Client: My target is a PqqD family protein from Lentisphaerota: MKLNPFVMMREEFDGTGIVFDPDRNKAISLNSTGVAVWKVLASGGTEADAIHAILAEFSDVTEAQAKQDVAKFFGVLREKGLLTDE

My starting binder is this antibody Fv: VH: QVQLVQSGAEVKKPGSSVKVSCKASGGTSAFKSDHWVRQAPGQGLEYLGYIDDNSDVKNYNEKFKGRVTITADKSTSTAYMELSSLRSEDTAVYYCARVEQYYGRPSKMYWGQGTMVTVSS VL: DVVMTQSPLSLPVTLGQPASISCRSSQSLVNSEGDTYLYWFQQRPGQSPRRLIYKVSNRDSGVPDRFSGSGSGTDFTLKISRVEAEDVGVYYCMQAFEFPVTFGQGTKLEIK

Structure prediction before any mutation:
């Protein structure tokens, strides 16, 4: 799975983020877990890496919940055309 | 409106490293990314990688992983590309390119003037 | 990596005549929402590249309307309706559908 290299994300002070696709003029808001997942994917990481990052960063999240949250987030990215399946 | 000025030409020996700077002036966008591309003499364009200046996320073309490092200094509006373990085939002009996103408008892309890096013994 | 293949690699053209450059990608550049991430660049002799066309057919600011882009999926075309002396240079297609960004080999346009 790969991200479009021209899509950018700005992290806000409260840990949320805004993702922009510069050639589609679309903006997507991310919560703090979405920001963590985005950073992994944009750096070339895998779904497993994203799950690991969630578990490492958010102490109140179970592995089952992290898997669900990452899968849901990937679904949103695919729906928005930001993530390719290869 | 945005101008990218790169550091000057360099002559390097095999096995050494080079660090090319790219200083930006102007620009009003909240969303910026800096991309690095090289062009060997008489050849086409080859992509090295990028940094998202907003999130500090970086990714490198697998061809150069382990040898390339891309950074940015927001306080000086300067991006850097460092290539280590230089070989003669790394002789090329190195370009920085900036993509700026403006809310409600198409992106803009700016290019530096290029930095010639010559690797010879 | 996505392979970008241009044709022709050398394009001698008479002033005032049209020119056409083809670009083919090794996979579709269309995302799930129908956006196509194909771009065209011009590099004049001794200069840095300049973006001409973004997302198949959109001219960048300041690009003359004699330049047009078209195509879909894996097959794309850049056309110049009436070639001028200032159009001499090398033209590259580029994909930004997936990392890493990749370029075609380049098409050298010359006035014959």
């Amino acid at each position: 799975m790969k991200l479009n290299p021209f899509v950018m994300m700005r992290e806000e002070f409260d840990g949320t983020g805004i993702v922009f696709d510069p050639d589609r003029n679309k903006a997507i808001s991310l919560n703090s877990t979405g920001v963590a997942v985005w950073k992994v994917l944009a750096s070339g990481g895998t779904e497993a890496d994203a799950i690991h990052a969630i578990l490492a960063e958010f102490s109140d999240v179970t592995e089952a919940q992290a898997k669900q949250d990452v899968a849901k987030f990937f679904g949103v990215l695919r729906e928005k055309g930001l993530l390719t399946d290869e | 409106q945005v101008q990218l000025v790169q550091s000057g030409a360099e002559v390097k020996k095999p096995g050494s490293s080079v660090k090319v700077s790219c200083k930006a002036s102007g620009g009003t966008s909240a969303f910026k990314s800096d991309h690095w591309v090289r062009q060997a003499p008489g050849q086409g364009l080859e992509y090295l990688g990028y940094i998202d200046d907003n999130s500090d996320v970086k990714n490198y073309n697998e061809k150069f992983k382990g040898r390339v490092t891309i950074t940015a200094d927001k306080s000086t509006s300067t991006a850097y590309m460092e290539l280590s373990s230089l070989r003669s085939e790394d002789t090329a002009v190195y370009y920085c390119a900036r993509v700026e996103q403006y809310y409600g408008r198409p992106s803009k892309m700016y290019w530096g003037q290029g930095t010639m890096v010559t690797v010879s013994s | 990596d996505v392979v970008m293949t241009q044709s022709p690699l050398s394009l001698p053209v008479t002033l005032g005549q049209p020119a056409s450059i083809s670009c083919r990608s090794s996979q579709s550049l269309v995302n799930s929402e129908g956006d196509t991430y194909l771009y065209w660049f011009q590099q004049r002799p001794g200069q840095s590249p300049r973006r001409l066309i973004y997302k198949v057919s959109n001219r960048d600011s300041g690009v003359p309307d004699r330049f047009s882009g078209s195509g879909s999926g894996t097959d794309f075309t850049l056309k110049i309706s009436r070639v001028e002396a200032e159009d001499v240079g090398v033209y590259y297609c580029m994909q930004a559908f997936e990392f890493p960004v990749t370029f075609g080999q380049g098409t050298k346009l010359e006035i014959k």

How does it sit?

Consultant: All structures and outcomes here are computed, not measured. Binder residues carry HC or LC, for heavy or light chain, and unprefixed residues are the target's. Numbering is sequential along each chain.

The HC loops cover a largely hydrophobic patch of Met8, Phe20 and Pro22, and both chains enclose Phe6. LC Glu33 forms salt bridges with Arg24 and Lys26, while LC CDR3 lies along Lys2 to Phe6.

Client: Should I expect LC Tyr37His with LC Tyr54Phe to leave binding intact, or change it?

Consultant: Expect a large change for the worse. LC Tyr37 touches Asn4 and hydrogen-bonds to Asp21, which a shorter histidine may not reach. LC Tyr54 only grazes Asp23. The variant cannot be placed reliably, so its contacts are unknown.

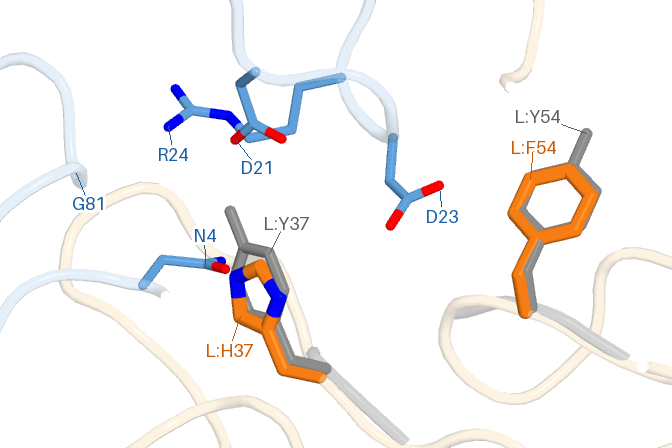
LC Tyr37His and LC Tyr54Phe overlaid on the starting pose near Asn4, Asp21 and Asp23, with old side chains gray, new ones orange and target residues blue. Here and below, any dashes link polar atoms that lie close in one sampled model; the text goes by what most predictions agree on, which may be fewer bonds.

Client: Tell me whether HC Gln101Leu with LC Glu33Asp gains or loses affinity.

Consultant: It loses much of its predicted affinity, and its pose is uncertain. In the parent, meaning the best design so far, HC Gln101 rests against Met8, Phe20 and Pro22. Shortening LC Glu33 keeps the charge but may strain both salt bridges. Either change could be responsible.

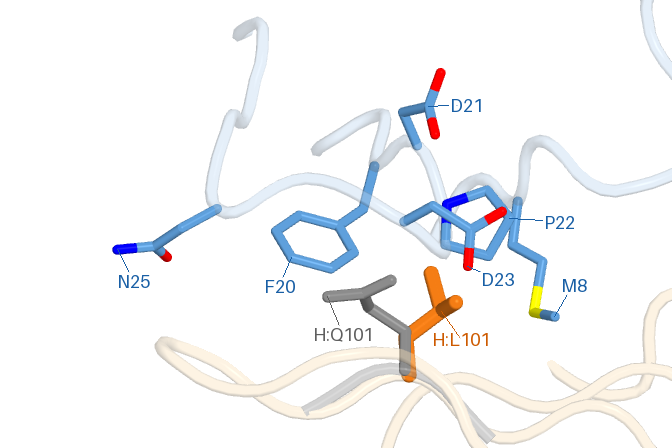
HC Gln101Leu beside Met8, Phe20 and Pro22.

Client: Does HC Tyr102Lys with LC Phe99His weaken or strengthen the association?

Consultant: It weakens it sharply in the prediction, leaving no dependable pose. HC Tyr102 has no persistent target contact and LC Phe99 only brushes Lys2, Leu3 and Pro5, so the contacts don't explain this.

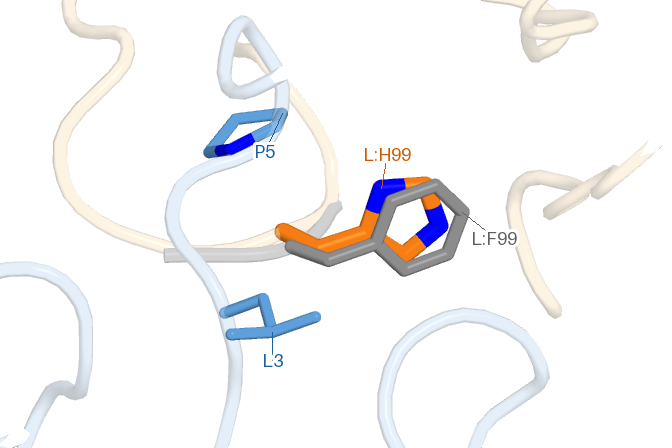
LC Phe99His beside Leu3 and Pro5.

Client: I'm tempted to drop HC Asp52Tyr with HC Tyr103Pro. Would I miss a better binder?

Consultant: No, drop it; predicted binding declines. HC Asp52 touches Met8 and hydrogen-bonds to the Met9 backbone, while HC Tyr103 leans on Phe20. Tyrosine may crowd the first site and proline may bend HC CDR3, but no trustworthy pose confirms either.

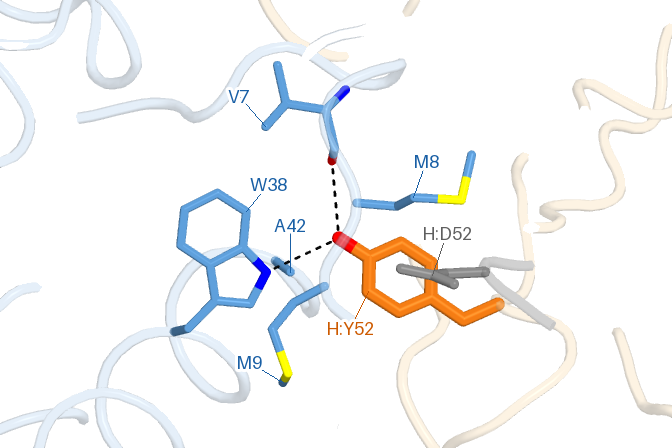
HC Asp52Tyr near Met8, Met9 and Trp38.

Client: Should I expect HC Tyr103His with LC Ser32Asp to leave binding intact?

Consultant: No, expect it to be far worse, with the pose unresolved. Histidine offers Phe20 a smaller, more polar ring. LC Ser32 hydrogen-bonds to the Arg78 backbone, probably as a donor, a role that charged aspartate cannot fill.

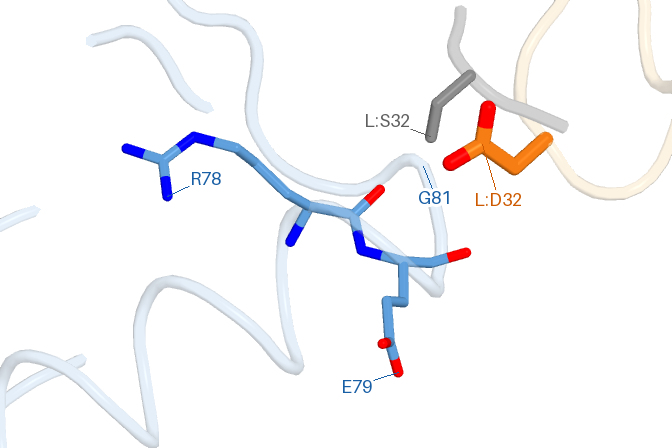
LC Ser32Asp beside Arg78, Glu79 and Gly81.

Client: Does HC Phe31Arg with LC Lys55Ser gain or lose affinity?

Consultant: Computed affinity falls steeply, and no clear pose emerges. HC Phe31 sits against Met8, Arg10, Ile18 and Phe20, where arginine might be repelled by Arg10. Serine is probably too short to keep LC Lys55's hydrogen bond to the Asp23 backbone.

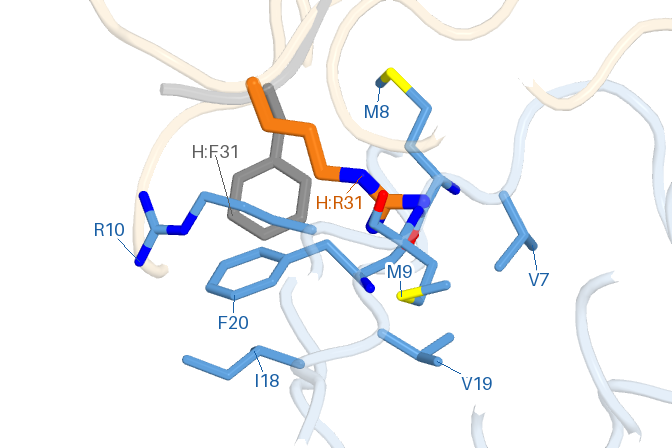
HC Phe31Arg overlaid on the parent's pose near Met8, Arg10, Ile18 and Phe20.

Client: Does HC Lys32Phe with HC Gln101Phe weaken or strengthen the association?

Consultant: It strengthens the predicted association, and this variant replaces the start as parent. HC Phe101 lies against Phe20 and Pro22, plausible partners for an aromatic ring, though it gives up Met8. HC position 32 hardly reaches Met8 either way, but neither change is tested alone.

Nearby, HC Val99 gains Pro22, while HC Phe31 loses Ile18 and HC Tyr103 loses Phe20. A backbone hydrogen bond to Asn4 shifts from LC Ala96 to LC Phe97.

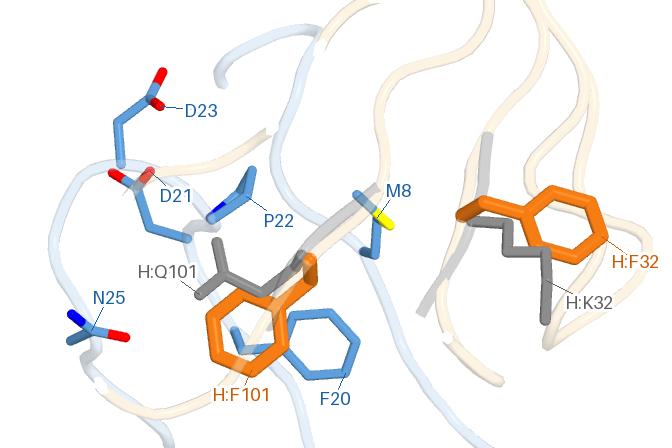
HC Gln101Phe and HC Lys32Phe with Met8, Phe20 and Pro22.

Client: Would dropping the variant with LC Asn58Thr, LC Phe97Leu and LC Glu98Gln mean missing a better binder?

Consultant: Yes, keep it; it is predicted to bind better, so all three carry forward. Like the parent's glutamate, LC Gln98 touches Lys2 and hydrogen-bonds to Thr84, but being neutral it may relieve repulsion from Glu86. LC Leu97 still meets Thr84, and LC position 58 makes no lasting contact before or after. The Asn4 bond returns to LC Ala96, and LC Tyr39 gains Asp23. The credit cannot be divided.

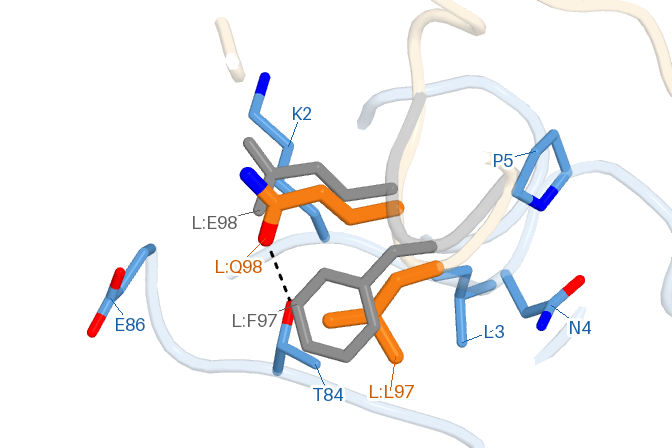
LC Glu98Gln and LC Phe97Leu near Lys2, Thr84 and Glu86.

Client: Should I expect HC Lys58Thr with HC Arg105Thr to leave binding intact, or change it?

Consultant: Expect a change for the better; both join the parent. HC position 58 still only skims Ala42 and Ser43, and HC position 105 still lacks a steady partner, so the benefit may be indirect. HC Asn59 gains a hydrogen bond to the Ala42 backbone, HC Tyr103 regains Phe20, and LC Tyr37 settles against Asn4.

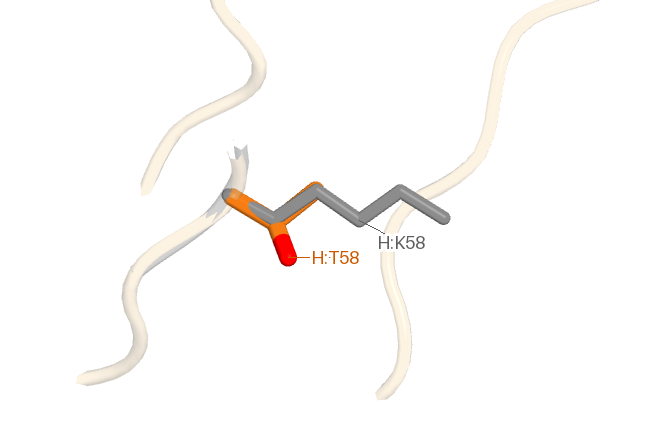
HC Lys58Thr, with no target residue close enough to draw.

Client: Tell me whether HC Tyr103Gln with LC Leu97Tyr and LC Gln98Trp gains or loses affinity.

Consultant: It is predicted to lose heavily, with no reliable placement. The step removes a ring from Phe20 and the amide that bonds to Thr84. Two bulky aromatics may also crowd LC CDR3.

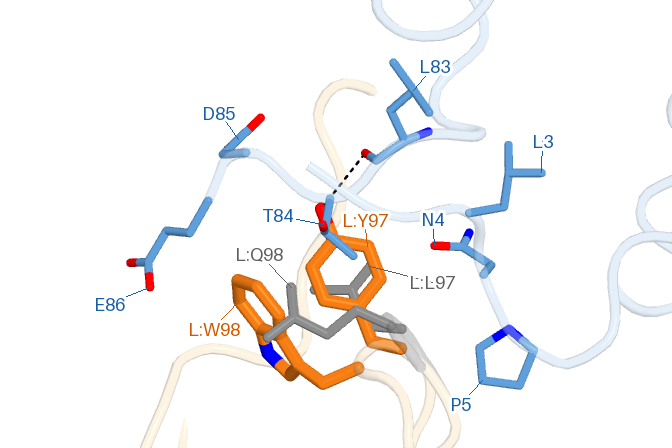
LC Gln98Trp and LC Leu97Tyr near Asn4, Thr84 and Glu86.

Client: Does HC Phe101Gln with LC Ser32Asp weaken or strengthen the association?

Consultant: It weakens the modelled association. HC Gln101 still touches Phe20 and Pro22, but with less hydrophobic surface, and HC Val99 loses Met8. LC Ser32's hydrogen bonds to the Arg78 and Gly81 backbones disappear, leaving aspartate just grazing Arg78. That fits a need for a donor there.

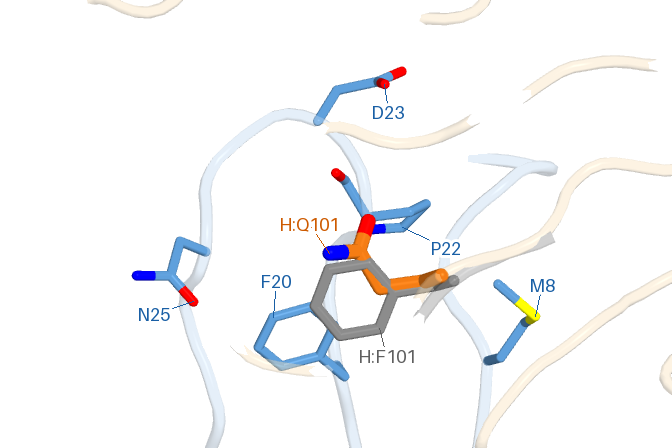
HC Phe101Gln beside Met8, Phe20 and Pro22.

Client: I'm tempted to drop HC Phe31Arg with HC Asp52Glu and LC Tyr39Gln. Would I miss a better binder?

Consultant: No, drop it; predicted binding declines greatly and the pose is unclear. Arginine again risks repelling Arg10, and the longer glutamate may misalign the Met9 backbone bond. LC Tyr39, which touches Phe6 and hydrogen-bonds to Asp23, does two jobs that glutamine may struggle to combine.

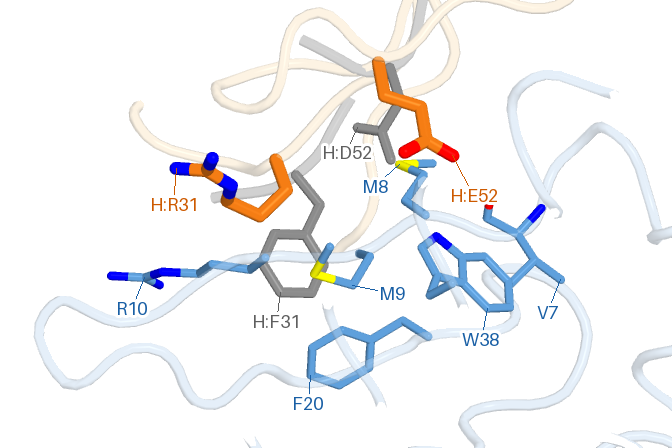
HC Phe31Arg and HC Asp52Glu overlaid on the parent's pose near Met8, Met9, Arg10 and Phe20.

Client: Should I expect HC Phe31Glu with LC Leu97Ile and LC Phe99Ser to leave binding intact?

Consultant: No, expect it to be much worse, even though HC Glu31 keeps Arg10 and Phe20 and adds a salt bridge to Arg10. LC Ile97 trades Thr84 for a backbone bond to Asn4. LC Ser99 bonds through its backbone to Lys2, giving up Pro5 and a backbone pairing with Leu3.

LC Arg51 also gains a salt bridge, with Asp23, but HC Tyr50 loses its Ala42 bond, HC Asn59 loses Ser43 and HC Tyr103 loses Phe20. The new charge pairs apparently cannot offset such scattered losses.

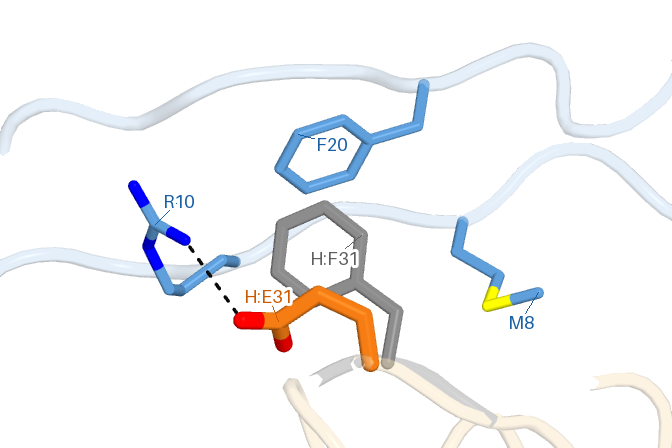
HC Phe31Glu beside Met8, Arg10 and Phe20.

Client: Does HC Phe31Val with HC Tyr103Leu and LC Tyr54Trp gain or lose affinity?

Consultant: Neither; predicted affinity is about the same, and the parent stays. HC Val31 keeps Phe20 and swaps Arg10 for Met8. HC Leu103 leaves Phe20 and scarcely reaches Asn25. The larger LC Trp54, in the framework, now rests on Asp23, and HC Phe101 gains Asp21, so gains may balance losses.

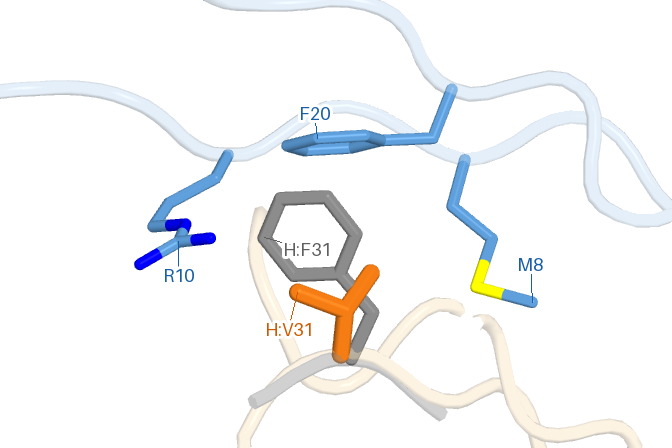
HC Phe31Val beside Met8, Arg10 and Phe20.

Client: Does HC Asn54Ser with LC Gln98Phe weaken or strengthen the association?

Consultant: It is predicted to weaken it severely. HC Ser54 keeps Arg10 and adds a hydrogen bond to the Glu11 backbone. LC Phe98 touches Thr84 but cannot hydrogen-bond to it, and loses Lys2. LC Tyr37 and LC Ala96 both release Asn4, and HC Ser55 loses Met9. As with tryptophan, a ring at LC position 98 may disturb this edge.

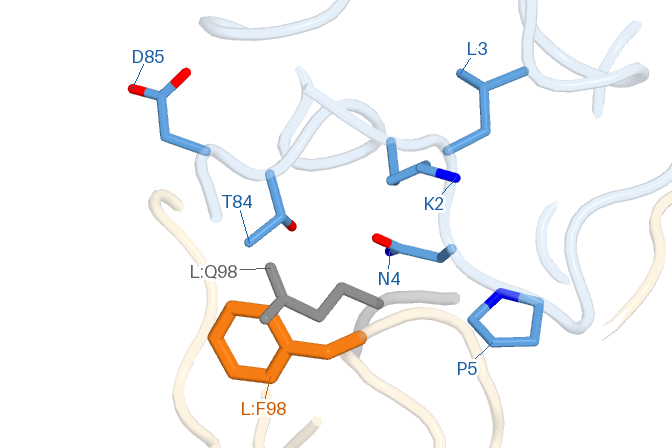
LC Gln98Phe near Lys2, Asn4 and Thr84.

Client: Which design is best overall?

Consultant: The parent from the ninth step: VH: QVQLVQSGAEVKKPGSSVKVSCKASGGTSAFFSDHWVRQAPGQGLEYLGYIDDNSDVTNYNEKFKGRVTITADKSTSTAYMELSSLRSEDTAVYYCARVEFYYGTPSKMYWGQGTMVTVSS VL: DVVMTQSPLSLPVTLGQPASISCRSSQSLVNSEGDTYLYWFQQRPGQSPRRLIYKVSTRDSGVPDRFSGSGSGTDFTLKISRVEAEDVGVYYCMQALQFPVTFGQGTKLEIK

It carries HC Lys32Phe, HC Lys58Thr, HC Gln101Phe, HC Arg105Thr, LC Asn58Thr, LC Phe97Leu and LC Glu98Gln. Its predicted binding is far better than the start's, with moderate confidence in the interface.

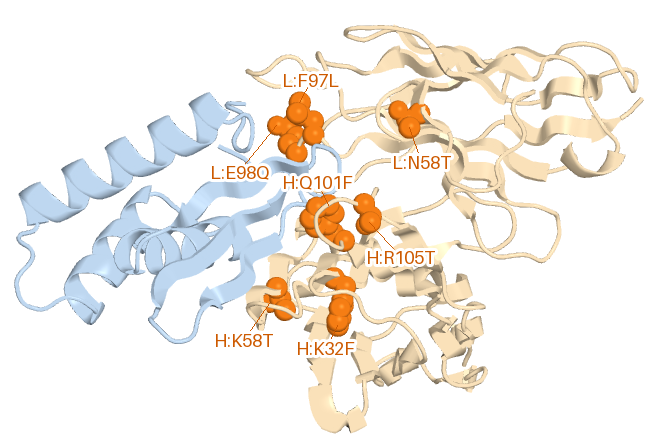
The final complex, with the target pale blue, the binder pale orange and changed side chains as orange spheres.

Client: So what does this target want?

Consultant: The predictions favor hydrophobic cover for Phe6, Met8, Phe20 and Pro22, including HC Val99, an aromatic at HC position 101 and a nonpolar residue at HC position 31. Around that core, they favor well-placed polar groups: HC Asp52 at the Met9 backbone, a small donor at LC position 32, LC Glu33 and LC Asp35 facing Arg24, LC Tyr37 and LC Tyr39 bonding to Asp21 and Asp23, and a neutral amide at LC position 98 beside Thr84.

They disfavor charge at HC position 31, aspartate at LC position 32, large rings at LC position 98 and polar replacements for LC Phe99. Every step combines changes, so each of these preferences remains an inference.